A minibinder against a glycine cleavage system transcriptional repressor

The surface covered by this binder combined a helix, the exposed side of neighbouring strands and a short loop, with hydrophobic side chains lying among polar and charged ones. It belongs to the glycine cleavage system transcriptional repressor from Gammaproteobacteria, and the sequence used may represent only one domain. The binder was a helical miniprotein of 79 residues. All structures and outcomes described here were computed, and none was measured.

Target sequence: MLIVMKRTNAQNQKAMPATVWVKVEVNDSPHIIERFTNLFHCHNMNIAELVSKTQPAEGDIPPRLHIQISAHSPASQNSSIIEHAFYQLCTELNAQGSISVVNYPQHDSRMES

Starting binder: SIISEFIDIIKSIIGLLGGNNSEAIYELIKEYERNRKIDPKKVYEKVEELIEKNPSDEHKEQIEKLFGKASKIFKRLIS

Computed backbone of the complex, before any changes:
Amino acid sequence: MLIVMKRTNAQNQKAMPATVWVKVEVNDSPHIIERFTNLFHCHNMNIAELVSKTQPAEGDIPPRLHIQISAHSPASQNSSIIEHAFYQLCTELNAQGSISVVNYPQHDSRMES
Amino acid sequence: SIISEFIDIIKSIIGLLGGNNSEAIYELIKEYERNRKIDPKKVYEKVEELIEKNPSDEHKEQIEKLFGKASKIFKRLIS
Repeated sequence: MLIVMKRTNAQNQKAMPATVWVKVEVNDSPHIIERFTNLFHCHNMNIAELVSKTQPAEGDIPPRLHIQISAHSPASQNSSIIEHAFYQLCTELNAQGSISVVNYPQHDSRMES
Repeated sequence: SIISEFIDIIKSIIGLLGGNNSEAIYELIKEYERNRKIDPKKVYEKVEELIEKNPSDEHKEQIEKLFGKASKIFKRLIS
């Protein structure tokens, strides 16, 4: 299995019909980020941006990891599956998370306003 | 902070690589969290090694972009 013709970068999507945005806040611990990147990989989504920031401990507040990921969906009709999986993962990790899907209109003439 | 920015970029690279063979890097990060000492050269070299072992990763372009940012910060840390 030496040659893999499948690619999962943003070039595999035409017209980017939907963008999935997630934000995660969680107590910092190793391997948190790959839990979320593996989630998108398992759903054949292409990660376009990943930003993480560690908020250091402040007084009695432990260090917190803030993660923002955007990914491109090949079609918008399956967004509920990724939404459910995302919230399940957040529950497993005791993370606060939000997910939103931004659908790009196929025909849009809003320039008139 | 510059060290915090460096570590956050490293975590992102490891995350995009799926976490494979990342334990040694996380041990160095834990050492920093415990006693505020980090060897940025050792971290940088281990990440470079990890990227070289995964040349066909699906996020190759994004990882290379992040590693470029890490390299710039690394130069500031050791200057």

In the starting model, the binder's first helix carried much of the interface. Its Asp8, Lys11 and Ser12 made polar contacts with the target's Asp28, Ser52 and Thr54, while its Leu16 rested on the target's Ile47 and Leu50. On the flanks, binder Tyr26 met target Pro30 and His31, and binder Glu58 met target His41. Each step made substitutions in the best design so far and was judged against it.

The first step changed serine 12 to alanine and serine 56 to lysine, and the modelled interaction got weaker. Ser12, in the first helix, had hydrogen bonded to the target's Ser52. Alanine has no hydroxyl and only brushed target Ile33, Leu50 and Ser52. Loop position 56 made no lasting contact either way, so the lost hydrogen bond was the likelier cause. A new contact between binder Gln62 and target Ala48 did not make up the difference.

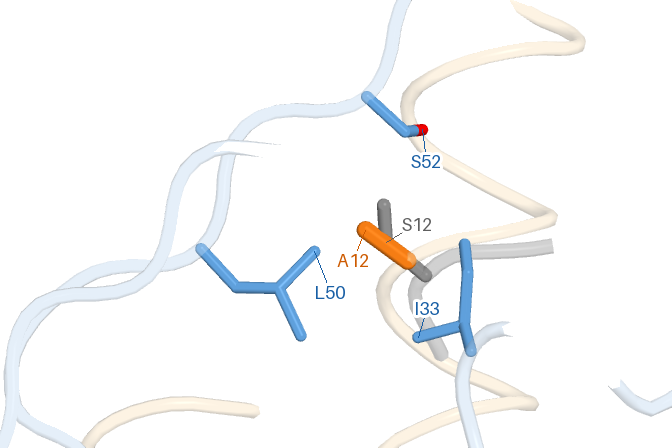
Serine 12 to alanine beside target Ile33, Leu50 and Ser52, with the old side chain gray, the new one orange and target residues blue. These views use one predicted model apiece and draw its polar contacts as dashes; the text follows the consensus of the predictions, so the two can differ.

Next came glutamate 23 to leucine and glutamate 58 to aspartate, which made the predicted interaction far weaker. The binder could no longer be placed reliably. Glu23, in the second helix, had only grazed the target's His31, whereas Glu58, in a loop, had packed against and hydrogen bonded to target His41. One substitution removed a charge and the other shortened one's reach, but this step could not separate their effects.

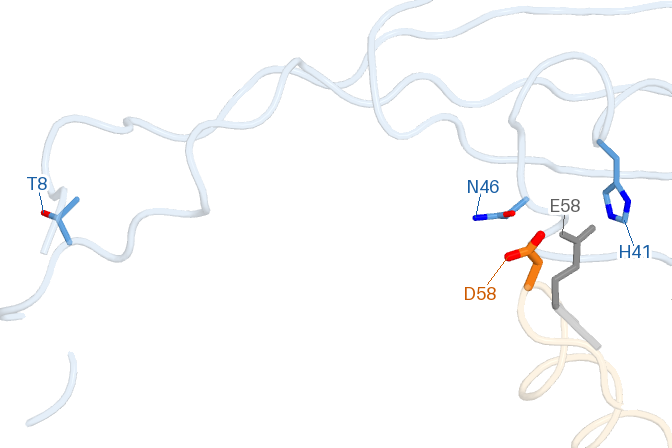
Glutamate 58 to aspartate, with target Thr8, His41 and Asn46.

Changing glycine 19 to valine and glutamine 62 to arginine also left the modelled interaction much weaker, with no dependable binding arrangement. Gly19 had lain in a loop just touching target Glu34, and Gln62, in the fourth helix, had skimmed target Ile47 and Ala48. Valine may have restricted the loop, or arginine's charge may have suited that hydrophobic spot poorly.

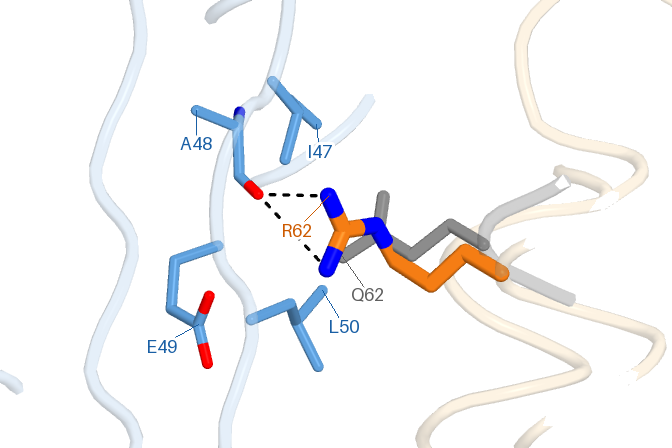
Glutamine 62 to arginine, with target Ile47, Ala48, Glu49 and Leu50.

With serine 22 changed to leucine and glutamate 23 to phenylalanine, the computed interaction weakened sharply and the binder's position became uncertain. Both original residues had lightly touched the target's His31, and Ser22 also its Glu34. Both hydrophobic replacements at position 23 had now accompanied a large loss, suggesting that this rim preferred polar side chains, although neither was tested alone.

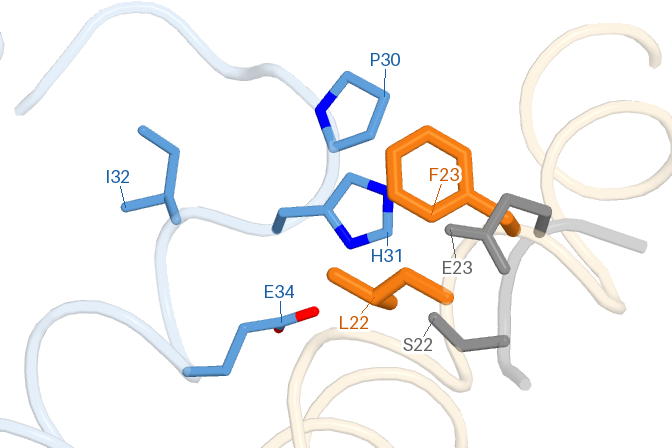
Serine 22 to leucine and glutamate 23 to phenylalanine, laid onto the earlier design's pose, with target Pro30, His31, Ile32 and Glu34.

The fifth step paired isoleucine 14 to glycine with glutamate 58 to aspartate, and the modelled interaction was essentially unchanged. Asp58 kept the hydrogen bond and packing with target His41, which pointed to Leu23 as the likelier problem in the second step. Gly14, in the first helix, lost a faint contact with target Glu34. Elsewhere, gains and losses seemed to balance: binder Leu16 traded target Ile47 for Thr37, and binder Ser22 and Glu23 engaged target Pro30 and His31, while binder Gly15 and Tyr26 lost their hydrogen bonds. The starting design remained the best so far.

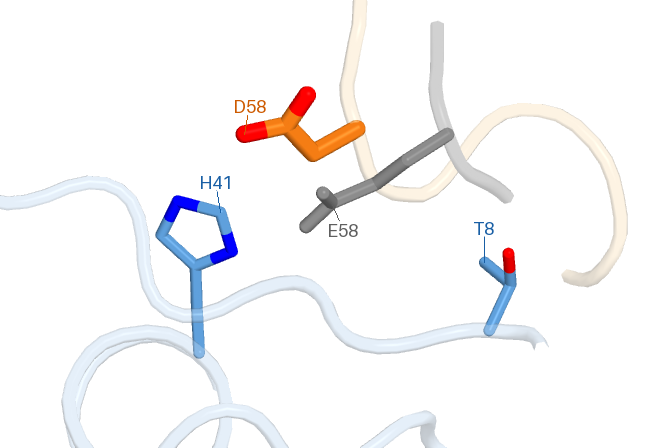
Glutamate 58 to aspartate, with target Thr8 and His41.

Glutamate 52 to lysine, together with glutamate 58 to lysine, made the modelled interaction stronger. Position 52, in the binder's third helix, had no steady contact with the target before or after. Lys58 packed on and hydrogen bonded to target His41 just as glutamate had, so the contacts did not explain the gain. A shift in overall charge may have contributed. Both lysines were carried forward.

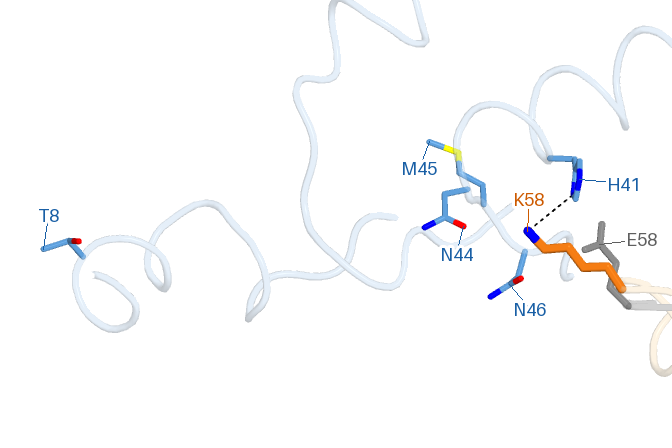
Glutamate 58 to lysine, with target Thr8, His41, Asn44, Met45 and Asn46.

When lysine 11 went to isoleucine and serine 12 to threonine, the predicted interaction became far weaker and no convincing complex emerged. Lys11 had formed a salt bridge with the target's Asp28 and a hydrogen bond with its Thr54, neither of which an isoleucine side chain can make. Threonine retained the hydroxyl that Ser12 had offered target Ser52, so losing the lysine was the more plausible cause.

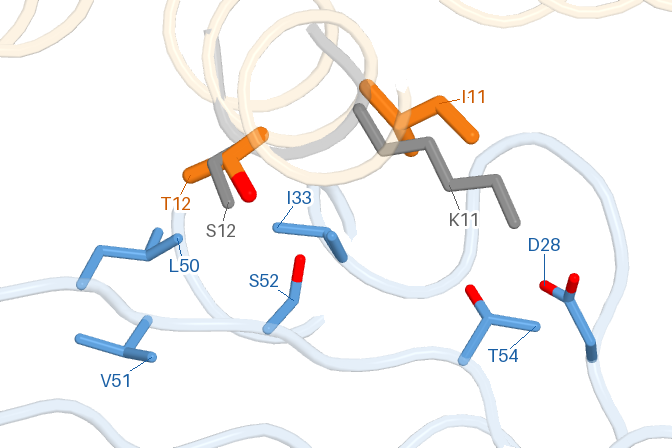
Lysine 11 to isoleucine and serine 12 to threonine, laid onto the earlier design's pose, with target Asp28, Ile33, Leu50, Val51, Ser52 and Thr54.

Aspartate 8 to glutamine and leucine 16 to lysine together gave a much weaker modelled interaction, again without a reliable placement. Asp8 had lain against target Ser52 and Lys53, hydrogen bonding to Ser52 through its backbone and to both the backbone and side chain of Thr54. Longer, neutral glutamine might not reproduce that geometry. Lys16, meanwhile, would bring a charge to target Ile47 and Leu50, where leucine had packed. Either could have been enough.

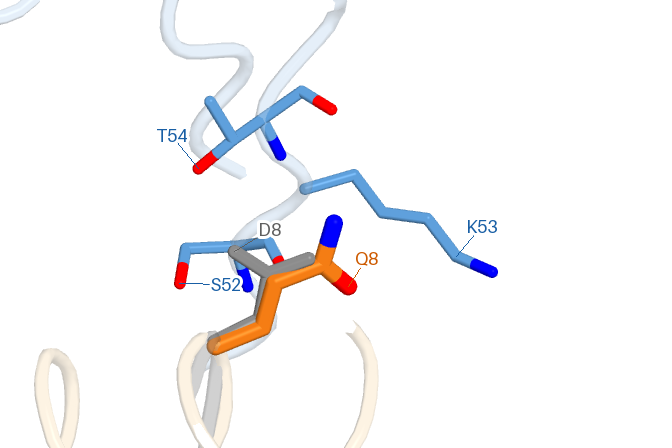
Aspartate 8 to glutamine, laid onto the earlier design's pose, with target Ser52, Lys53 and Thr54.

The ninth step combined leucine 16 to lysine with leucine 66 to methionine, and the computed interaction was again far weaker. The prediction could not settle on a complex. Leu66, in the fourth helix, had only just reached target Leu50, and methionine is a conservative replacement. That put suspicion on Lys16, since burying a charge against hydrophobic side chains is costly.

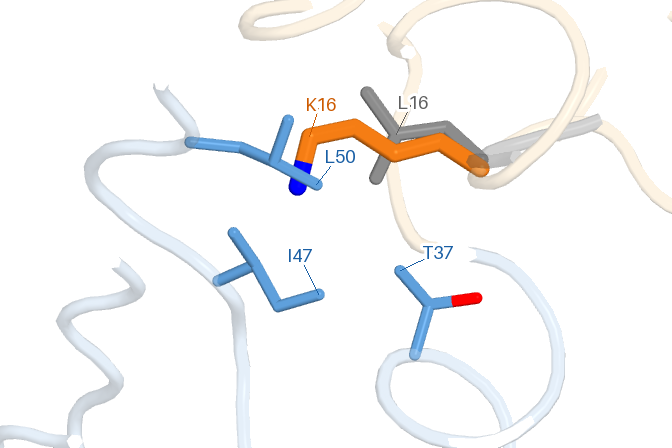
Leucine 16 to lysine, laid onto the earlier design's pose, with target Thr37, Ile47 and Leu50.

Glycine 15 to tyrosine, made alongside leucine 16 to lysine, greatly weakened the modelled interaction and left the binding mode unresolved. Gly15 had come close enough to the target's helix to hydrogen bond to Thr37 through its backbone. An aromatic ring might obstruct that approach, but with Lys16 present its own effect could not be judged.

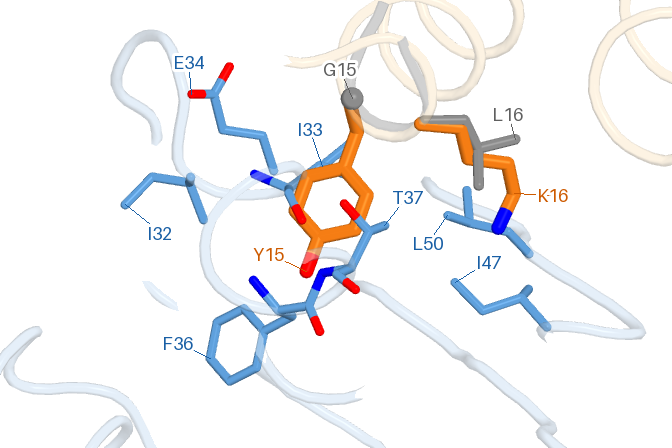
Glycine 15 to tyrosine and leucine 16 to lysine, laid onto the earlier design's pose, with target Ile32, Ile33, Glu34, Phe36, Thr37, Ile47 and Leu50.

After leucine 28 was changed to lysine and glutamine 62 to leucine, the predicted interaction grew stronger. Binder position 28, in the second helix, stayed out of the interface. Gln62 had by then been resting on target Ala48, and leucine spread across Ile47, Ala48 and Glu49. This broader hydrophobic packing probably helped, though it was not isolated. Binder Gly19 also gained a backbone hydrogen bond to target Glu34, while Tyr26 lost its bond to the backbone of target His31. Both substitutions were kept.

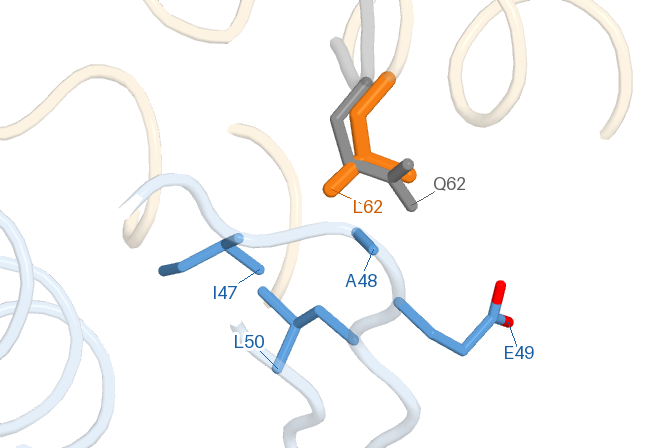
Glutamine 62 to leucine, with target Ile47, Ala48, Glu49 and Leu50.

The twelfth step, leucine 16 to tyrosine with tyrosine 26 to arginine, made the modelled interaction far weaker, and no trustworthy pose remained. Tyrosine is bulkier and more polar than the leucine that had fitted against target Ile47 and Leu50. Arginine removed the ring that had lain on target Pro30 and His31. With both packing sites altered, the loss could not be assigned to either.

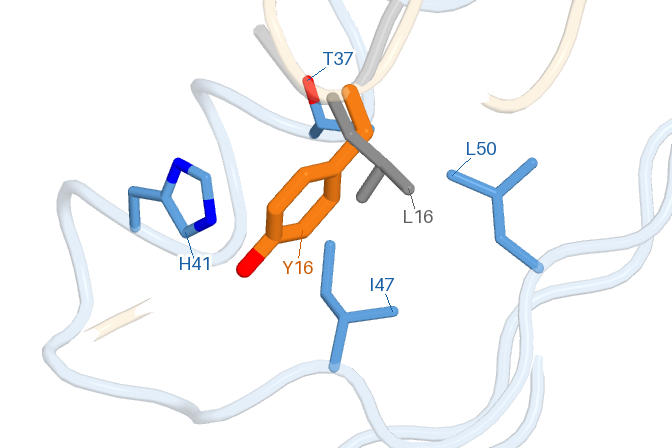
Leucine 16 to tyrosine, with target Thr37, His41, Ile47 and Leu50.

Substituting lysine 58 to valine and leucine 62 to phenylalanine weakened the computed interaction by a large margin. Lys58 had been packing on target His41, but the short valine lost it and only brushed Asn46. Phe62 lay on target Glu49 and Leu50, giving up Ile47 and Ala48. Position 58 seemed to need a polar side chain able to reach His41, and the ring at 62 may have been too large for leucine's place.

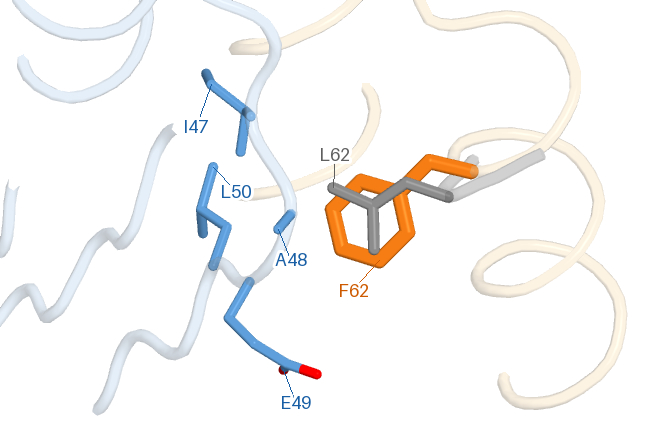
Leucine 62 to phenylalanine, with target Ile47, Ala48, Glu49 and Leu50.

Serine 12 to threonine and histidine 59 to asparagine produced a stronger modelled interaction. Thr12 preserved both the hydrogen bond to target Ser52 and the packing on Leu50, supporting the idea that Ile11 had caused the loss in the seventh step. In the binder's loop, His59 had packed on target Ile47, whereas Asn59 hydrogen bonded to target His41. Binder Tyr26 also recovered its bond to the His31 backbone. The new hydrogen bonds were a plausible source of the gain, and the pair became part of the best design so far.

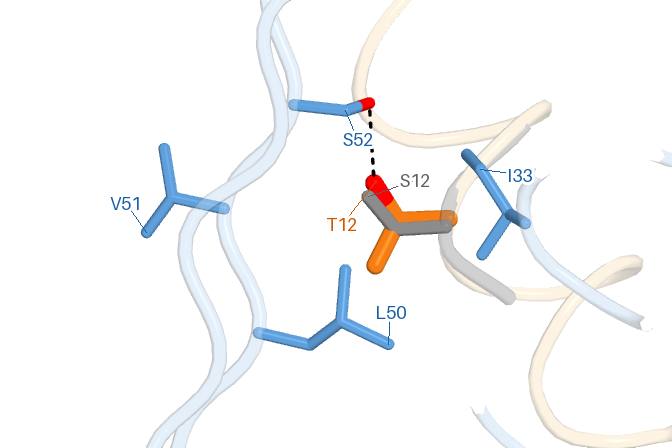
Serine 12 to threonine, with target Ile33, Leu50, Val51 and Ser52.

With glycine 18 changed to proline and isoleucine 78 to valine, the predicted interaction got weaker. Gly18, in the loop after the first helix, had lightly touched target Glu34, and proline lost that contact. Position 78, in the fourth helix, stayed clear of the target. So small a change in contacts explained little, though proline may have constrained a loop that needed glycine's freedom.

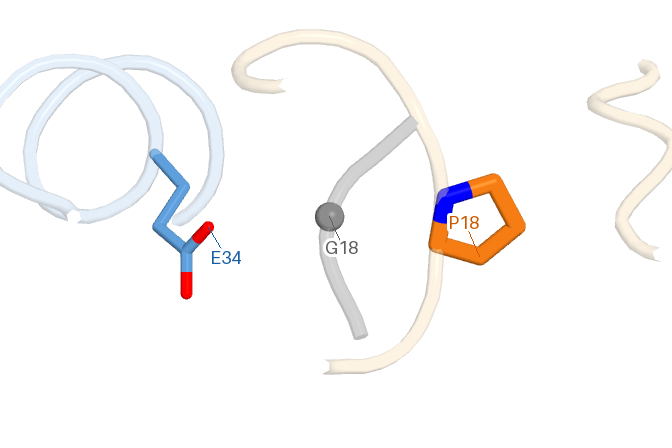
Glycine 18 to proline, with target Glu34.

Serine 4 to lysine, combined with glycine 18 to proline, left the modelled interaction much weaker. Lys4, in the first helix, made a new hydrogen bond to the backbone of target Thr54, where serine had made no steady contact. However, Pro18 again lost touch with target Glu34, and binder Thr12 lost its hydrogen bond to target Ser52. The substitutions may have shifted the helix enough to outweigh the added bond.

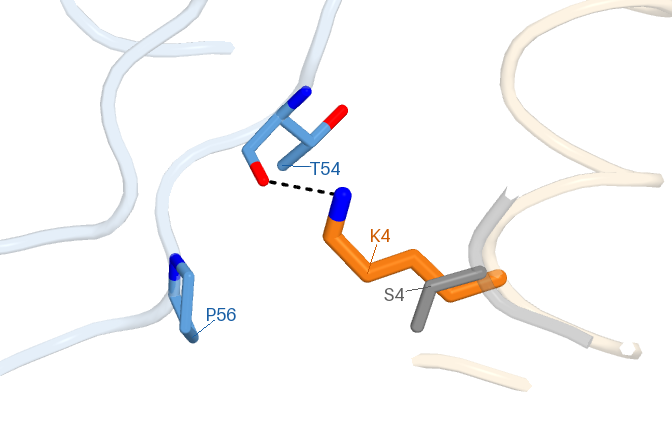
Serine 4 to lysine, with target Thr54 and Pro56.

The best design overall came from the fourteenth step and carried Thr12, Lys28, Lys52, Lys58, Asn59 and Leu62. Its predicted interaction was far stronger than that of the starting design, and its interface was modelled with confidence.

Final binder: SIISEFIDIIKTIIGLLGGNNSEAIYEKIKEYERNRKIDPKKVYEKVEELIKKNPSDKNKELIEKLFGKASKIFKRLIS

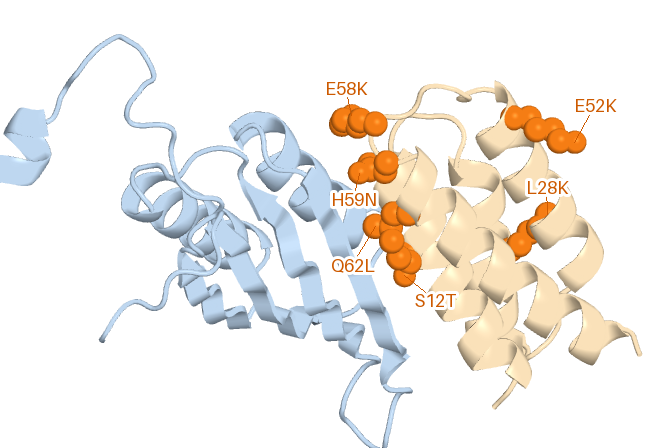
The final complex, with the target pale blue, the binder pale orange and the side chains that differ from the start as orange spheres.

For this target, the predictions favored a first helix with well-matched polar groups: Asp8 against target Ser52, Lys53 and Thr54, Lys11 reaching target Asp28 and Thr54, and a small hydroxyl side chain at 12 for target Ser52. They favored leucine at binder positions 16 and 62, on the patch formed by target Ile47 and Leu50. On the flanks, the best model used Tyr26 and Glu23 at target Pro30 and His31, and polar residues at 58 and 59 for target His41. It also retained glycine at 15, 18 and 19, beside target Glu34 and Thr37.

The predictions disfavored charged or aromatic side chains at binder positions 16 and 62, hydrophobic ones at 11, 23 and 58, loss of the hydroxyl at 12, and proline at 18. Because substitutions always came in pairs, these preferences remain inferences, best supported where the same position was changed with different partners.